# An antibody Fv against the ribonuclease P protein component

The surface this antibody covers spans a helix, neighboring strands with exposed hydrophobic side chains, basic loops and a polar tail. It belongs to the ribonuclease P protein component of sulfur-oxidizing symbionts.

Target sequence: MIIKPFRRTQRLLTAADYQRVFKKPLRSVDSSFMVLARKNSGGCARLGLAIAKKQLKRAVDRNRVKRVIRESFRQQAELLQGYDFVVLARRDTQQHNNDKLTASLERHWRKLTQPASNQPDKTNTDHQRS

Starting antibody: VH: QLQLQESGPGLVKPSETLTLTCTVSGGSISDDMYVYVWIRQPPGKGLEWIGHILSDIFDNYNPSLKSRVTVSVDTSKNQFSLKLNSVAATDTALYYCARTPLSDMFNGPRIWGQGTLVTVSS VL: QSALTQPASVSGSPGQSITISCTGTSSDIDLLVLLSWYQQHPGKAPELMIYKVSKRPSGVSDRFSGSKSGNTASLTISGLQAEDEADYYCSSATFPFTVVFGGGTKLTVL

A model of the two together, with the target as the first chain:
Amino acid sequence: MIIKPFRRTQRLLTAADYQRVFKKPLRSVDSSFMVLARKNSGGCARLGLAIAKKQLKRAVDRNRVKRVIRESFRQQAELLQGYDFVVLARRDTQQHNNDKLTASLERHWRKLTQPASNQPDKTNTDHQRS
Amino acid sequence: QLQLQESGPGLVKPSETLTLTCTVSGGSISDDMYVYVWIRQPPGKGLEWIGHILSDIFDNYNPSLKSRVTVSVDTSKNQFSLKLNSVAATDTALYYCARTPLSDMFNGPRIWGQGTLVTVSS
Amino acid sequence: QSALTQPASVSGSPGQSITISCTGTSSDIDLLVLLSWYQQHPGKAPELMIYKVSKRPSGVSDRFSGSKSGNTASLTISGLQAEDEADYYCSSATFPFTVVFGGGTKLTVL
Repeated sequence: MIIKPFRRTQRLLTAADYQRVFKKPLRSVDSSFMVLARKNSGGCARLGLAIAKKQLKRAVDRNRVKRVIRESFRQQAELLQGYDFVVLARRDTQQHNNDKLTASLERHWRKLTQPASNQPDKTNTDHQRS
Repeated sequence: QLQLQESGPGLVKPSETLTLTCTVSGGSISDDMYVYVWIRQPPGKGLEWIGHILSDIFDNYNPSLKSRVTVSVDTSKNQFSLKLNSVAATDTALYYCARTPLSDMFNGPRIWGQGTLVTVSS
Repeated sequence: QSALTQPASVSGSPGQSITISCTGTSSDIDLLVLLSWYQQHPGKAPELMIYKVSKRPSGVSDRFSGSKSGNTASLTISGLQAEDEADYYCSSATFPFTVVFGGGTKLTVL
């Protein structure tokens, strides 16, 4: 199996990129992660991370979790095509080993890319159209 | 009829910890599609974002305050709280809690509390 | 200081149009993509007037409009009225997930 690189074109790069995913996201949550997804214009899959220093205080834990997420994403790149993802760490994420984190991500990827699960979450907004 | 109400002490001594609570009415703090926010305004000065929290999942803070500040949620009381350690006179401000949908978390909230004045004085 | 710079004050006469600027750093053009404007009257909480550069929430008068050009966002108030006298703040997000406000602009209606 060829390991695919994680390139800049596969990353969410701006706050606007993240906010677009947050608008009507497909959503999957467990004890390890919250994963949000949104269809893009049919391009390659893109990934954004939300791992705040206050949630995972030790740099080694943050780096480990980021590496696990990025590797899982790279290995699934063809399945994930056409979607943008945001992976949010939870407070307990650092307590989980790499196998548990990887299994969680694989379950999230499958759930979020299945046709039967492609219903957007309810729209919640305090703004109304002008 | 969503309402946010700040509560806490009006006066805190220097070096102590300030704790403020925001009570949410007409909505649920456990709804992970809404971000709850703390913002402050020193007297006669501008607005300063303190931090925000999404349920028990994600929180982030102003870098200038992050070593002293924590935001937390109490779902049983439908409240979220601000804790600011080691306060000084420069922490005297009107403190607001607010809410924004996750879909607009970077555009800022439309729904604000009334604000509560906190004075740090010996 | 703040990554968003506003003039300290602007003034205008009733019926005129005025513009309040908000300038980001020249090296971060994406800073203004999600820019918002708030109006704050004395003793009251801020009110969101504009979001995503140019969109108005429901209930906000169409006398208020927003735009950007290059690294500067603008709030324009047409048909200036006495009740428009207030402080105005721009805000945006800095990656990763940090919110900033401009220093504020006091609008005086002469």

All structures here are models, and the effects on binding are estimates that no experiment has tested. Each round mutates the parent sequence, meaning the best design so far. Antibody residues are labeled heavy or light and numbered sequentially along each chain.

## CDR-H3 and the target's tail

What does heavy Arg110Tyr, in CDR-H3, do to binding? It is computed to be unfavorable, so the parent sequence stays. The arginine has no steady target contact, whereas tyrosine rests against target Asp126 and His127. Elsewhere, heavy Phe106 loses its backbone hydrogen bond to target Gln19 and light Leu34 leaves target Ala16, so gains at the tail may come at the helix's expense.

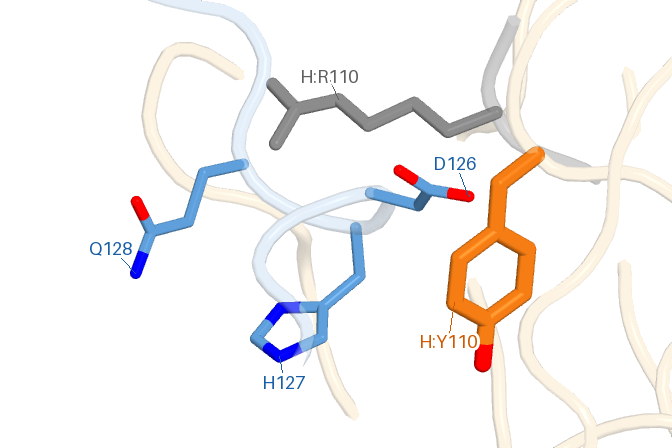
Heavy Arg110Tyr, with the old side chain gray, the new one orange, and target Asp126, His127 and Gln128 blue. The close-ups each come from a single predicted structure, whose polar contacts are dashed; the text counts only contacts that most of the models share.

## The strands and the helix beside them

How does heavy Phe58Asn fare in CDR-H2? It comes out far behind in the prediction and is dropped. The phenylalanine covers target Ala50, Ala52 and Leu88, a nonpolar patch that probably suits an amide poorly. The variant cannot be placed reliably, so its contacts are unknown.

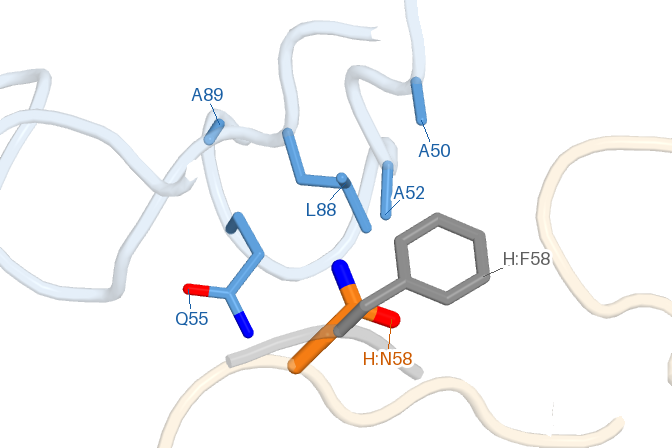
Heavy Phe58Asn with target Ala50, Ala52 and Leu88.

What follows from light Leu34Val in CDR-L1? The variant is predicted to bind much more weakly and is set aside. Leucine lies along Ala15, Ala16 and Gln19 of the target helix. The shorter valine may fail to reach them, though there is no dependable model to check.

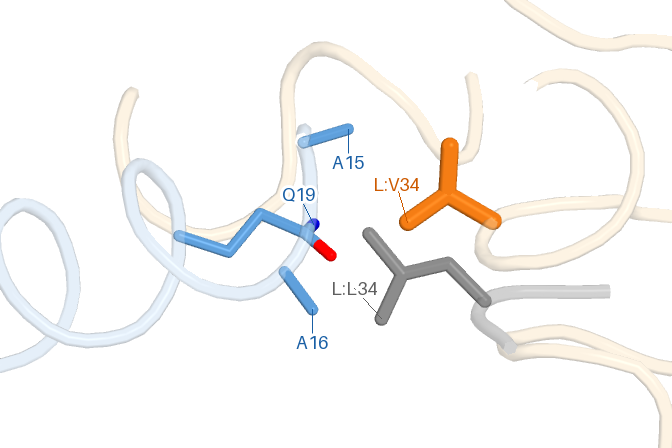
Light Leu34Val with target Ala15, Ala16 and Gln19.

What if heavy Asp59Glu in CDR-H2 is paired with heavy Phe106Lys in CDR-H3? The pair is computed to be strongly unfavorable, and neither is kept. In the parent sequence, the aspartate only grazes target Ala52 and Gln55, while the phenylalanine sits against target Ala15, Gln19 and Phe22. Replacing that ring with a charge is a plausible cause, but the round yields no reliable complex and does not separate the mutations.

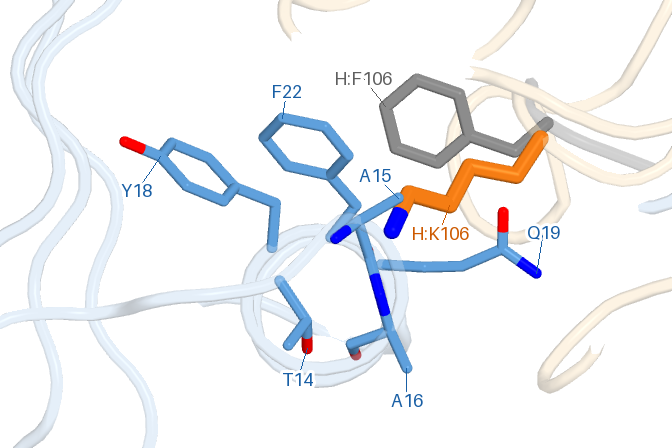
Heavy Phe106Lys, laid onto the earlier design's pose, with target Ala15, Gln19 and Phe22.

And heavy Met33Asp in CDR-H1 together with light Asp30Gly in CDR-L1? They come out far behind in the prediction and are discarded. The methionine touches target Pro25 and the original light-chain aspartate touches target Thr14, while the variant's placement is uncertain. Lost nonpolar contact, a loop loosened by glycine, or both could be responsible.

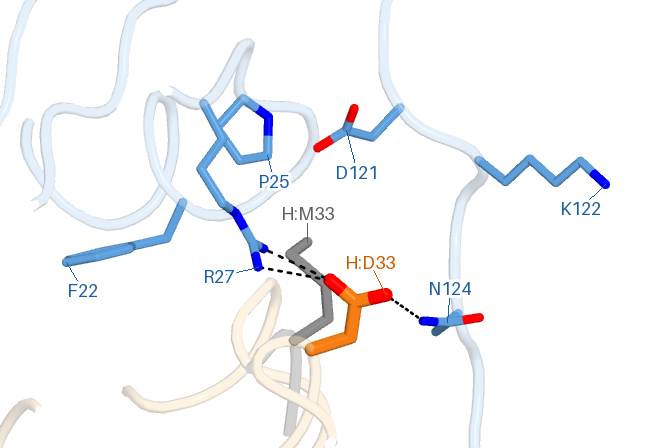
Heavy Met33Asp with target Phe22, Pro25, Arg27 and Lys122.

How does heavy Phe58Ser compare with the parent sequence? It is predicted to bind more weakly and is not kept. Serine only brushes target Ala50, Ala52, Gln55 and Leu88. Both polar replacements fall behind, which suggests that this patch needs a large hydrophobic partner.

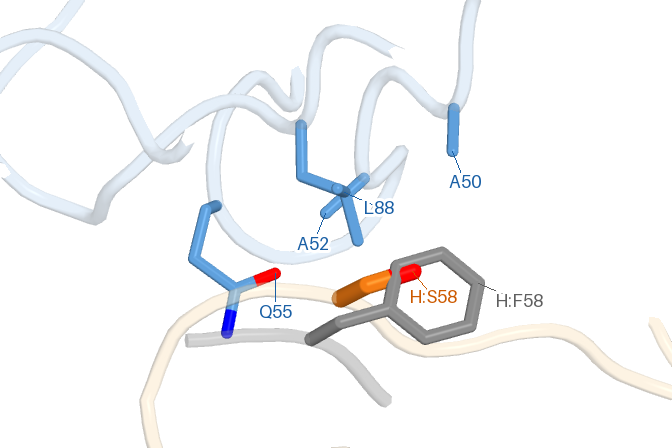
Heavy Phe58Ser with target Ala50, Ala52, Gln55 and Leu88.

What is the effect of heavy Leu102Met in CDR-H3? The mutation is computed to be unfavorable and is dropped. Methionine keeps leucine's contact with target Phe22 and also reaches target Leu36. However, the backbone hydrogen bond from heavy Phe106 to target Gln19 disappears, as does the contact of light Leu34 with target Ala16. These losses may outweigh the extra reach.

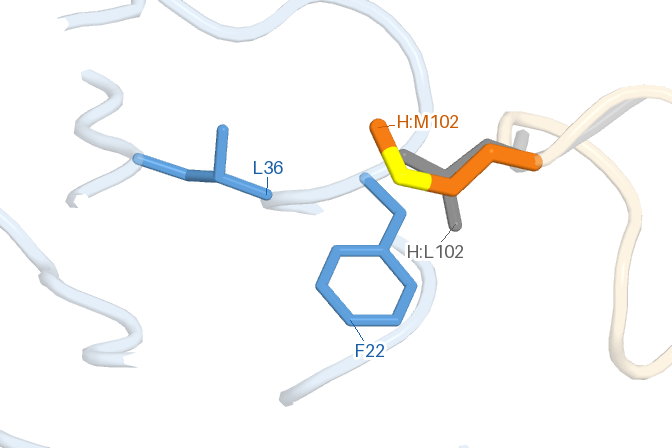
Heavy Leu102Met with target Phe22 and Leu36.

Where does heavy Ile57Gln, in CDR-H2, leave the design? It comes out far behind in the prediction, and the parent sequence stands. Isoleucine nestles against target Met34, Leu88 and Arg90, with a backbone hydrogen bond to target Gln55. No trustworthy arrangement emerges for glutamine, whose amide would probably be costly to bury here.

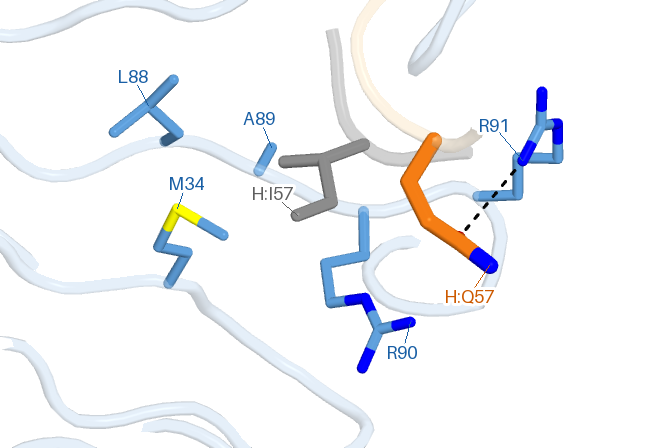
Heavy Ile57Gln with target Met34, Leu88 and Arg90.

What about heavy Ser103Tyr in CDR-H3? Weaker binding is predicted, so serine stays. Serine touches target Lys23, and tyrosine adds contact with target Phe22 and a backbone hydrogen bond to target Gln19. Yet heavy Phe106 loses its own bond to that glutamine and light Asp30 leaves target Thr14, suggesting that the bulky ring fits only by shifting other contacts.

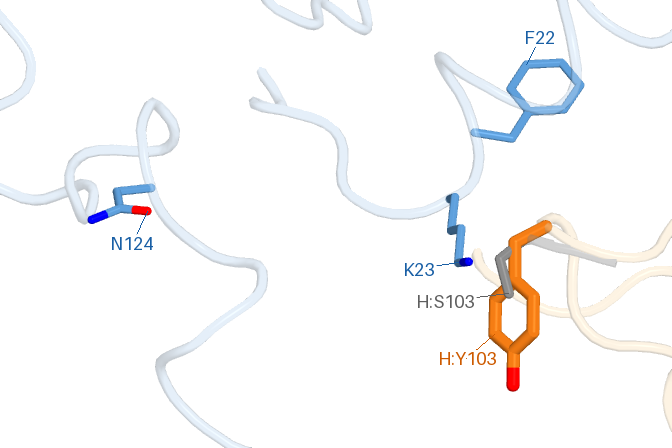
Heavy Ser103Tyr with target Phe22, Lys23 and Asn124.

What happens when heavy Ile57Asp puts a negative charge in CDR-H2? It is computed to be strongly unfavorable and is rejected. Aspartate could in principle pair with target Arg90, but the variant has no reliable placement. As with glutamine, the likely problem is the loss of a nonpolar partner for target Met34 and Leu88.

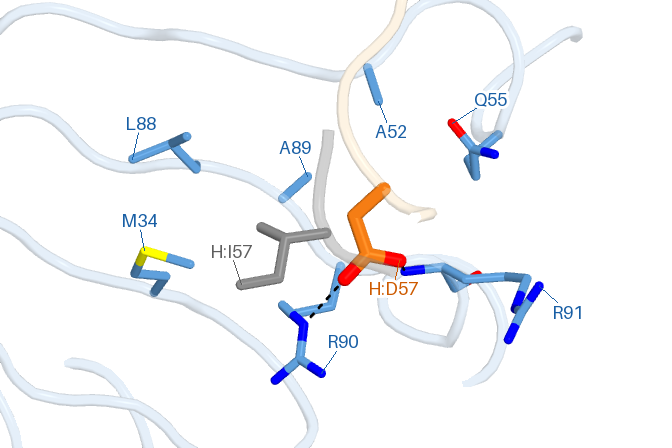
Heavy Ile57Asp with target Met34, Leu88, Arg90 and Arg91.

## Around target Phe22 and Met34

How does heavy Met105Leu fare in CDR-H3? It comes out ahead in the prediction and enters the parent sequence. Both side chains lie against target Phe22, so the contact changes are elsewhere. Heavy Asp104 gains a salt bridge to target Lys23, light Phe95 meets target Ala15, and heavy Met33 moves from target Pro25 to Arg27, while heavy Phe58 and light Phe97 leave target Ala50. Leucine's shape may seat the loop better against the helix.

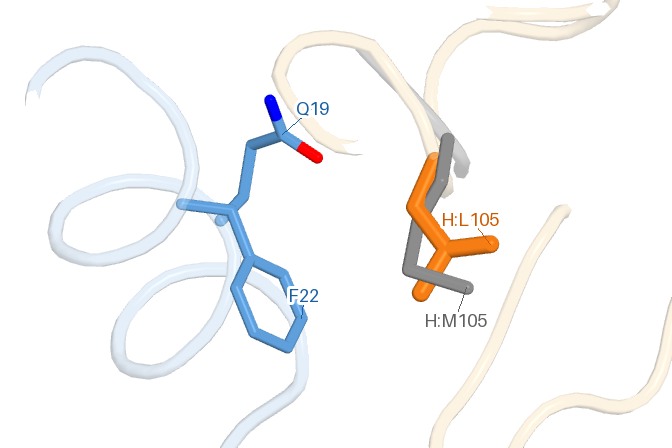
Heavy Met105Leu with target Gln19 and Phe22.

What does its isomer do, in heavy Leu105Ile? This variant is predicted to bind more weakly, so leucine remains. Isoleucine still touches target Phe22, but among several shifts, the salt bridge between heavy Asp104 and target Lys23 is lost. Since methionine, leucine and isoleucine are all hydrophobic, shape probably decides, and branching next to the backbone may disturb the loop.

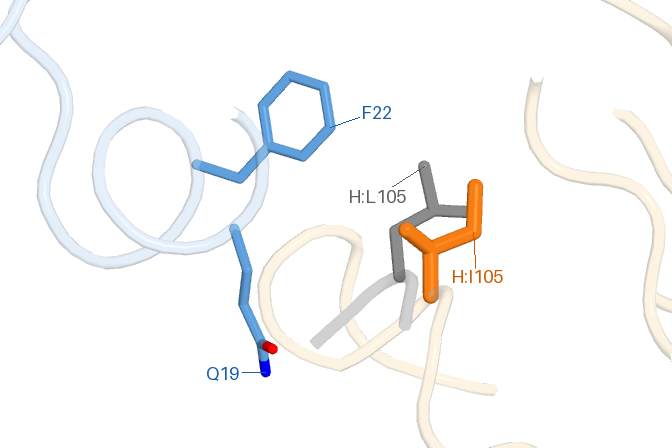
Heavy Leu105Ile with target Gln19 and Phe22.

What comes of combining heavy Ile57Phe in CDR-H2 with light Phe95Lys in CDR-L3? The pair is computed to be favorable, and both are carried forward. Heavy Phe57 keeps the contacts with target Met34 and Leu88 and adds target Arg90, which isoleucine no longer reaches in this parent sequence. Light Lys95 gives up the old ring's contacts with target Thr14, Ala15 and Tyr18 to touch target Leu13 and hydrogen-bond to its backbone.

Heavy Phe58 and light Phe97 also regain target Ala50, although heavy Asp56 loses its salt bridge to target Arg90. Fuller coverage of the strands or the new hydrogen bond could explain the gain, and this round cannot credit either mutation alone.

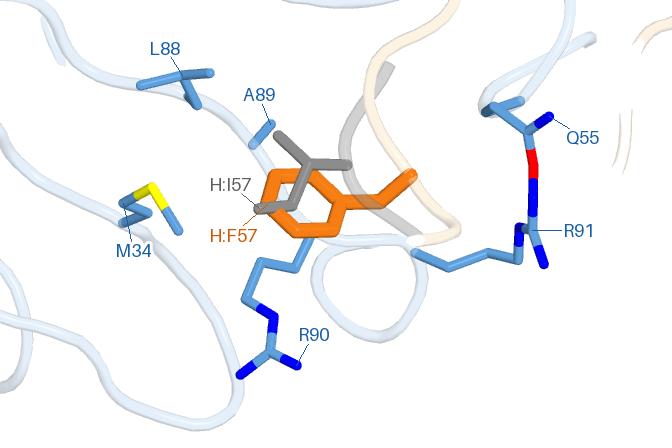
Heavy Ile57Phe with target Met34, Leu88 and Arg90.

## The tail and the basic loops

What does heavy Ile111Val do at the base of CDR-H3? It comes out about level in the prediction, and the parent sequence is retained. Isoleucine merely skims target Asp126, and valine has no steady contact. Light Pro96 picks up target Tyr18 while heavy Tyr34 and Pro101 lose their packing against target Asn124, with little apparent net effect.

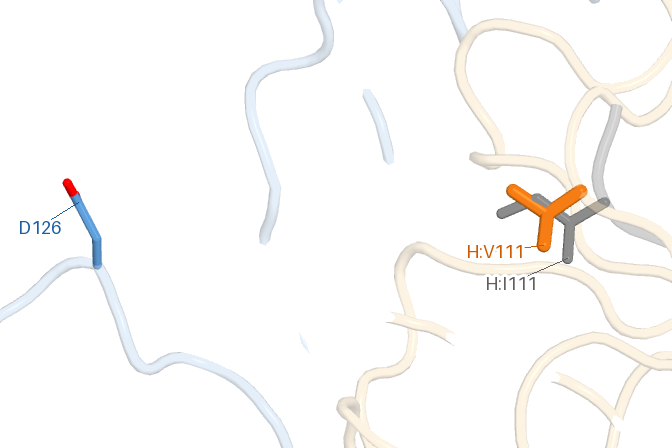
Heavy Ile111Val with target Asp126.

How does the design respond to heavy Ser55Tyr in CDR-H2? It is predicted to bind more tightly and becomes the parent sequence. Serine has no steady partner, whereas tyrosine lies against target Arg91 and hydrogen-bonds to it. A flat ring bearing a hydroxyl suits arginine's planar, polar end.

The surrounding changes may help too. Heavy Ile53 and the backbone of heavy Leu54 engage target Gln55, heavy Asp56 recovers its salt bridge to target Arg90, and heavy Lys66 moves away from the like charge of target Lys53. Light Phe97 does lose target Ala50.

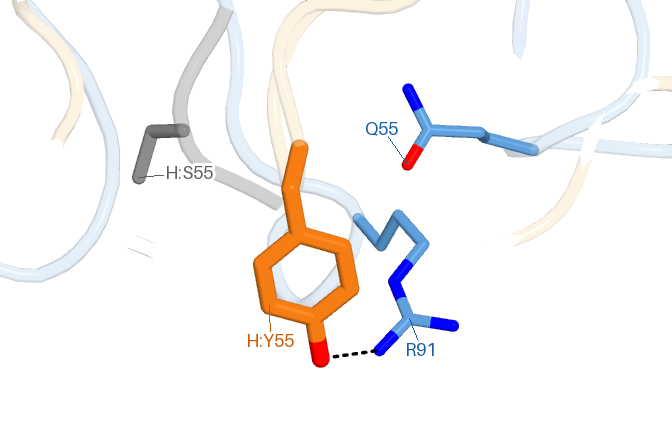
Heavy Ser55Tyr with target Gln55 and Arg91.

What about light Lys55Ser in CDR-L2? It is computed to be roughly neutral and is not adopted. Neither side chain holds a steady contact with the target. Light Ser58 loses its contact with target Ser130, at the very end of the tail, apparently at little cost.

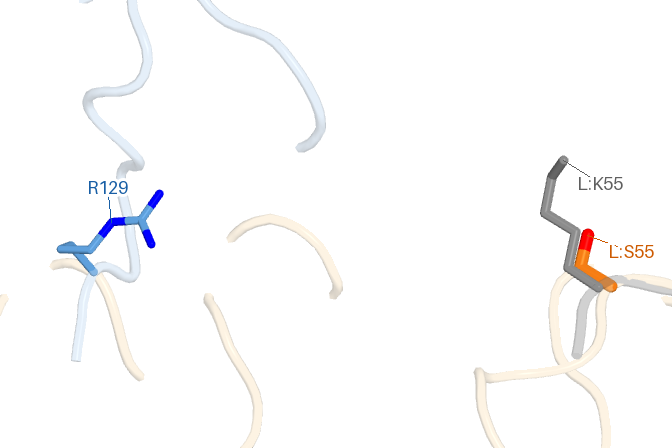
Light Lys55Ser with target Arg129.

What is the effect of heavy Arg110His in CDR-H3? Predicted binding is about the same, so arginine stays. In this parent sequence, arginine hydrogen-bonds to the backbone of target Asp126, while histidine makes no lasting contact. Heavy Leu54, Asp56 and Phe106 also lose interactions with target Gln55, Arg91 and Phe22, respectively. The contacts do not explain why these losses cost so little.

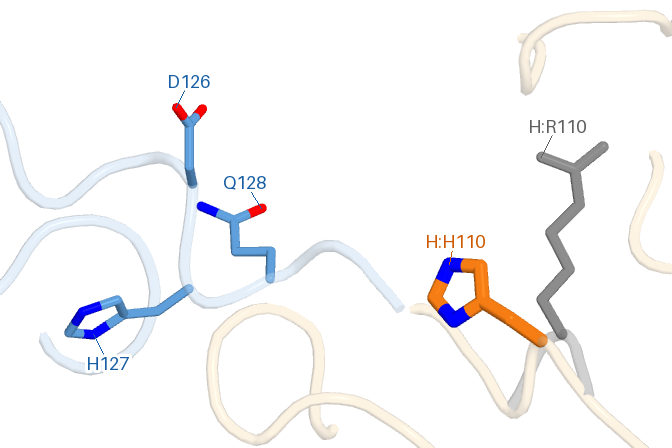
Heavy Arg110His with target Asp126, His127 and Gln128.

## The whole interface

The best design carries heavy Ser55Tyr, Ile57Phe and Met105Leu, together with light Phe95Lys. It comes out far ahead of the starting antibody in the prediction, and its interface is modeled with confidence.

Final antibody: VH: QLQLQESGPGLVKPSETLTLTCTVSGGSISDDMYVYVWIRQPPGKGLEWIGHILYDFFDNYNPSLKSRVTVSVDTSKNQFSLKLNSVAATDTALYYCARTPLSDLFNGPRIWGQGTLVTVSS VL: QSALTQPASVSGSPGQSITISCTGTSSDIDLLVLLSWYQQHPGKAPELMIYKVSKRPSGVSDRFSGSKSGNTASLTISGLQAEDEADYYCSSATKPFTVVFGGGTKLTVL

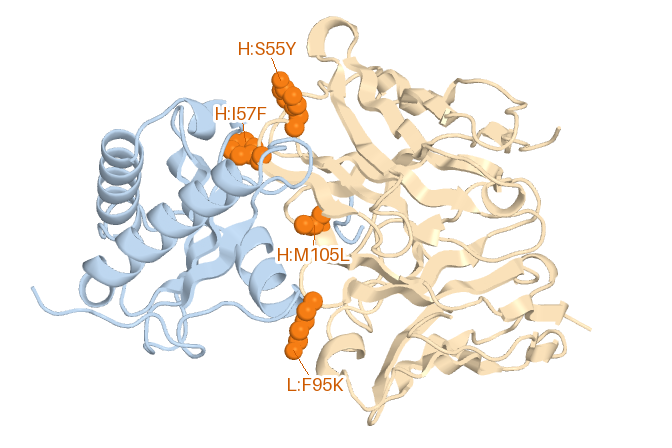
The whole final complex, with the target pale blue, the antibody pale orange and the side chains that differ from the start as orange spheres.

So what does this target want from a binder? The predictions favor large hydrophobic side chains at heavy 57 and 58, over target Met34, Ala50 and Leu88. Beside them, they favor tyrosine at heavy 55 against target Arg91, with heavy Asp56 pairing with target Arg90 and Arg91.

Along the target helix, they favor leucine at heavy 102 and 105 against target Phe22, and at light 34 against target Ala15, Ala16 and Gln19. Heavy Asp104 complements target Lys23. Heavy Phe106 and light Lys95 also belong to the favored design, though neither position is tested alone.

The predictions argue against polar or acidic replacements at heavy 57, small polar ones at heavy 58, a shorter side chain at light 34, and tyrosine at heavy 103 or 110. The mutations tried near the tail bring no predicted gain, and an added contact appears worthwhile only when the rest of the interface stays well seated.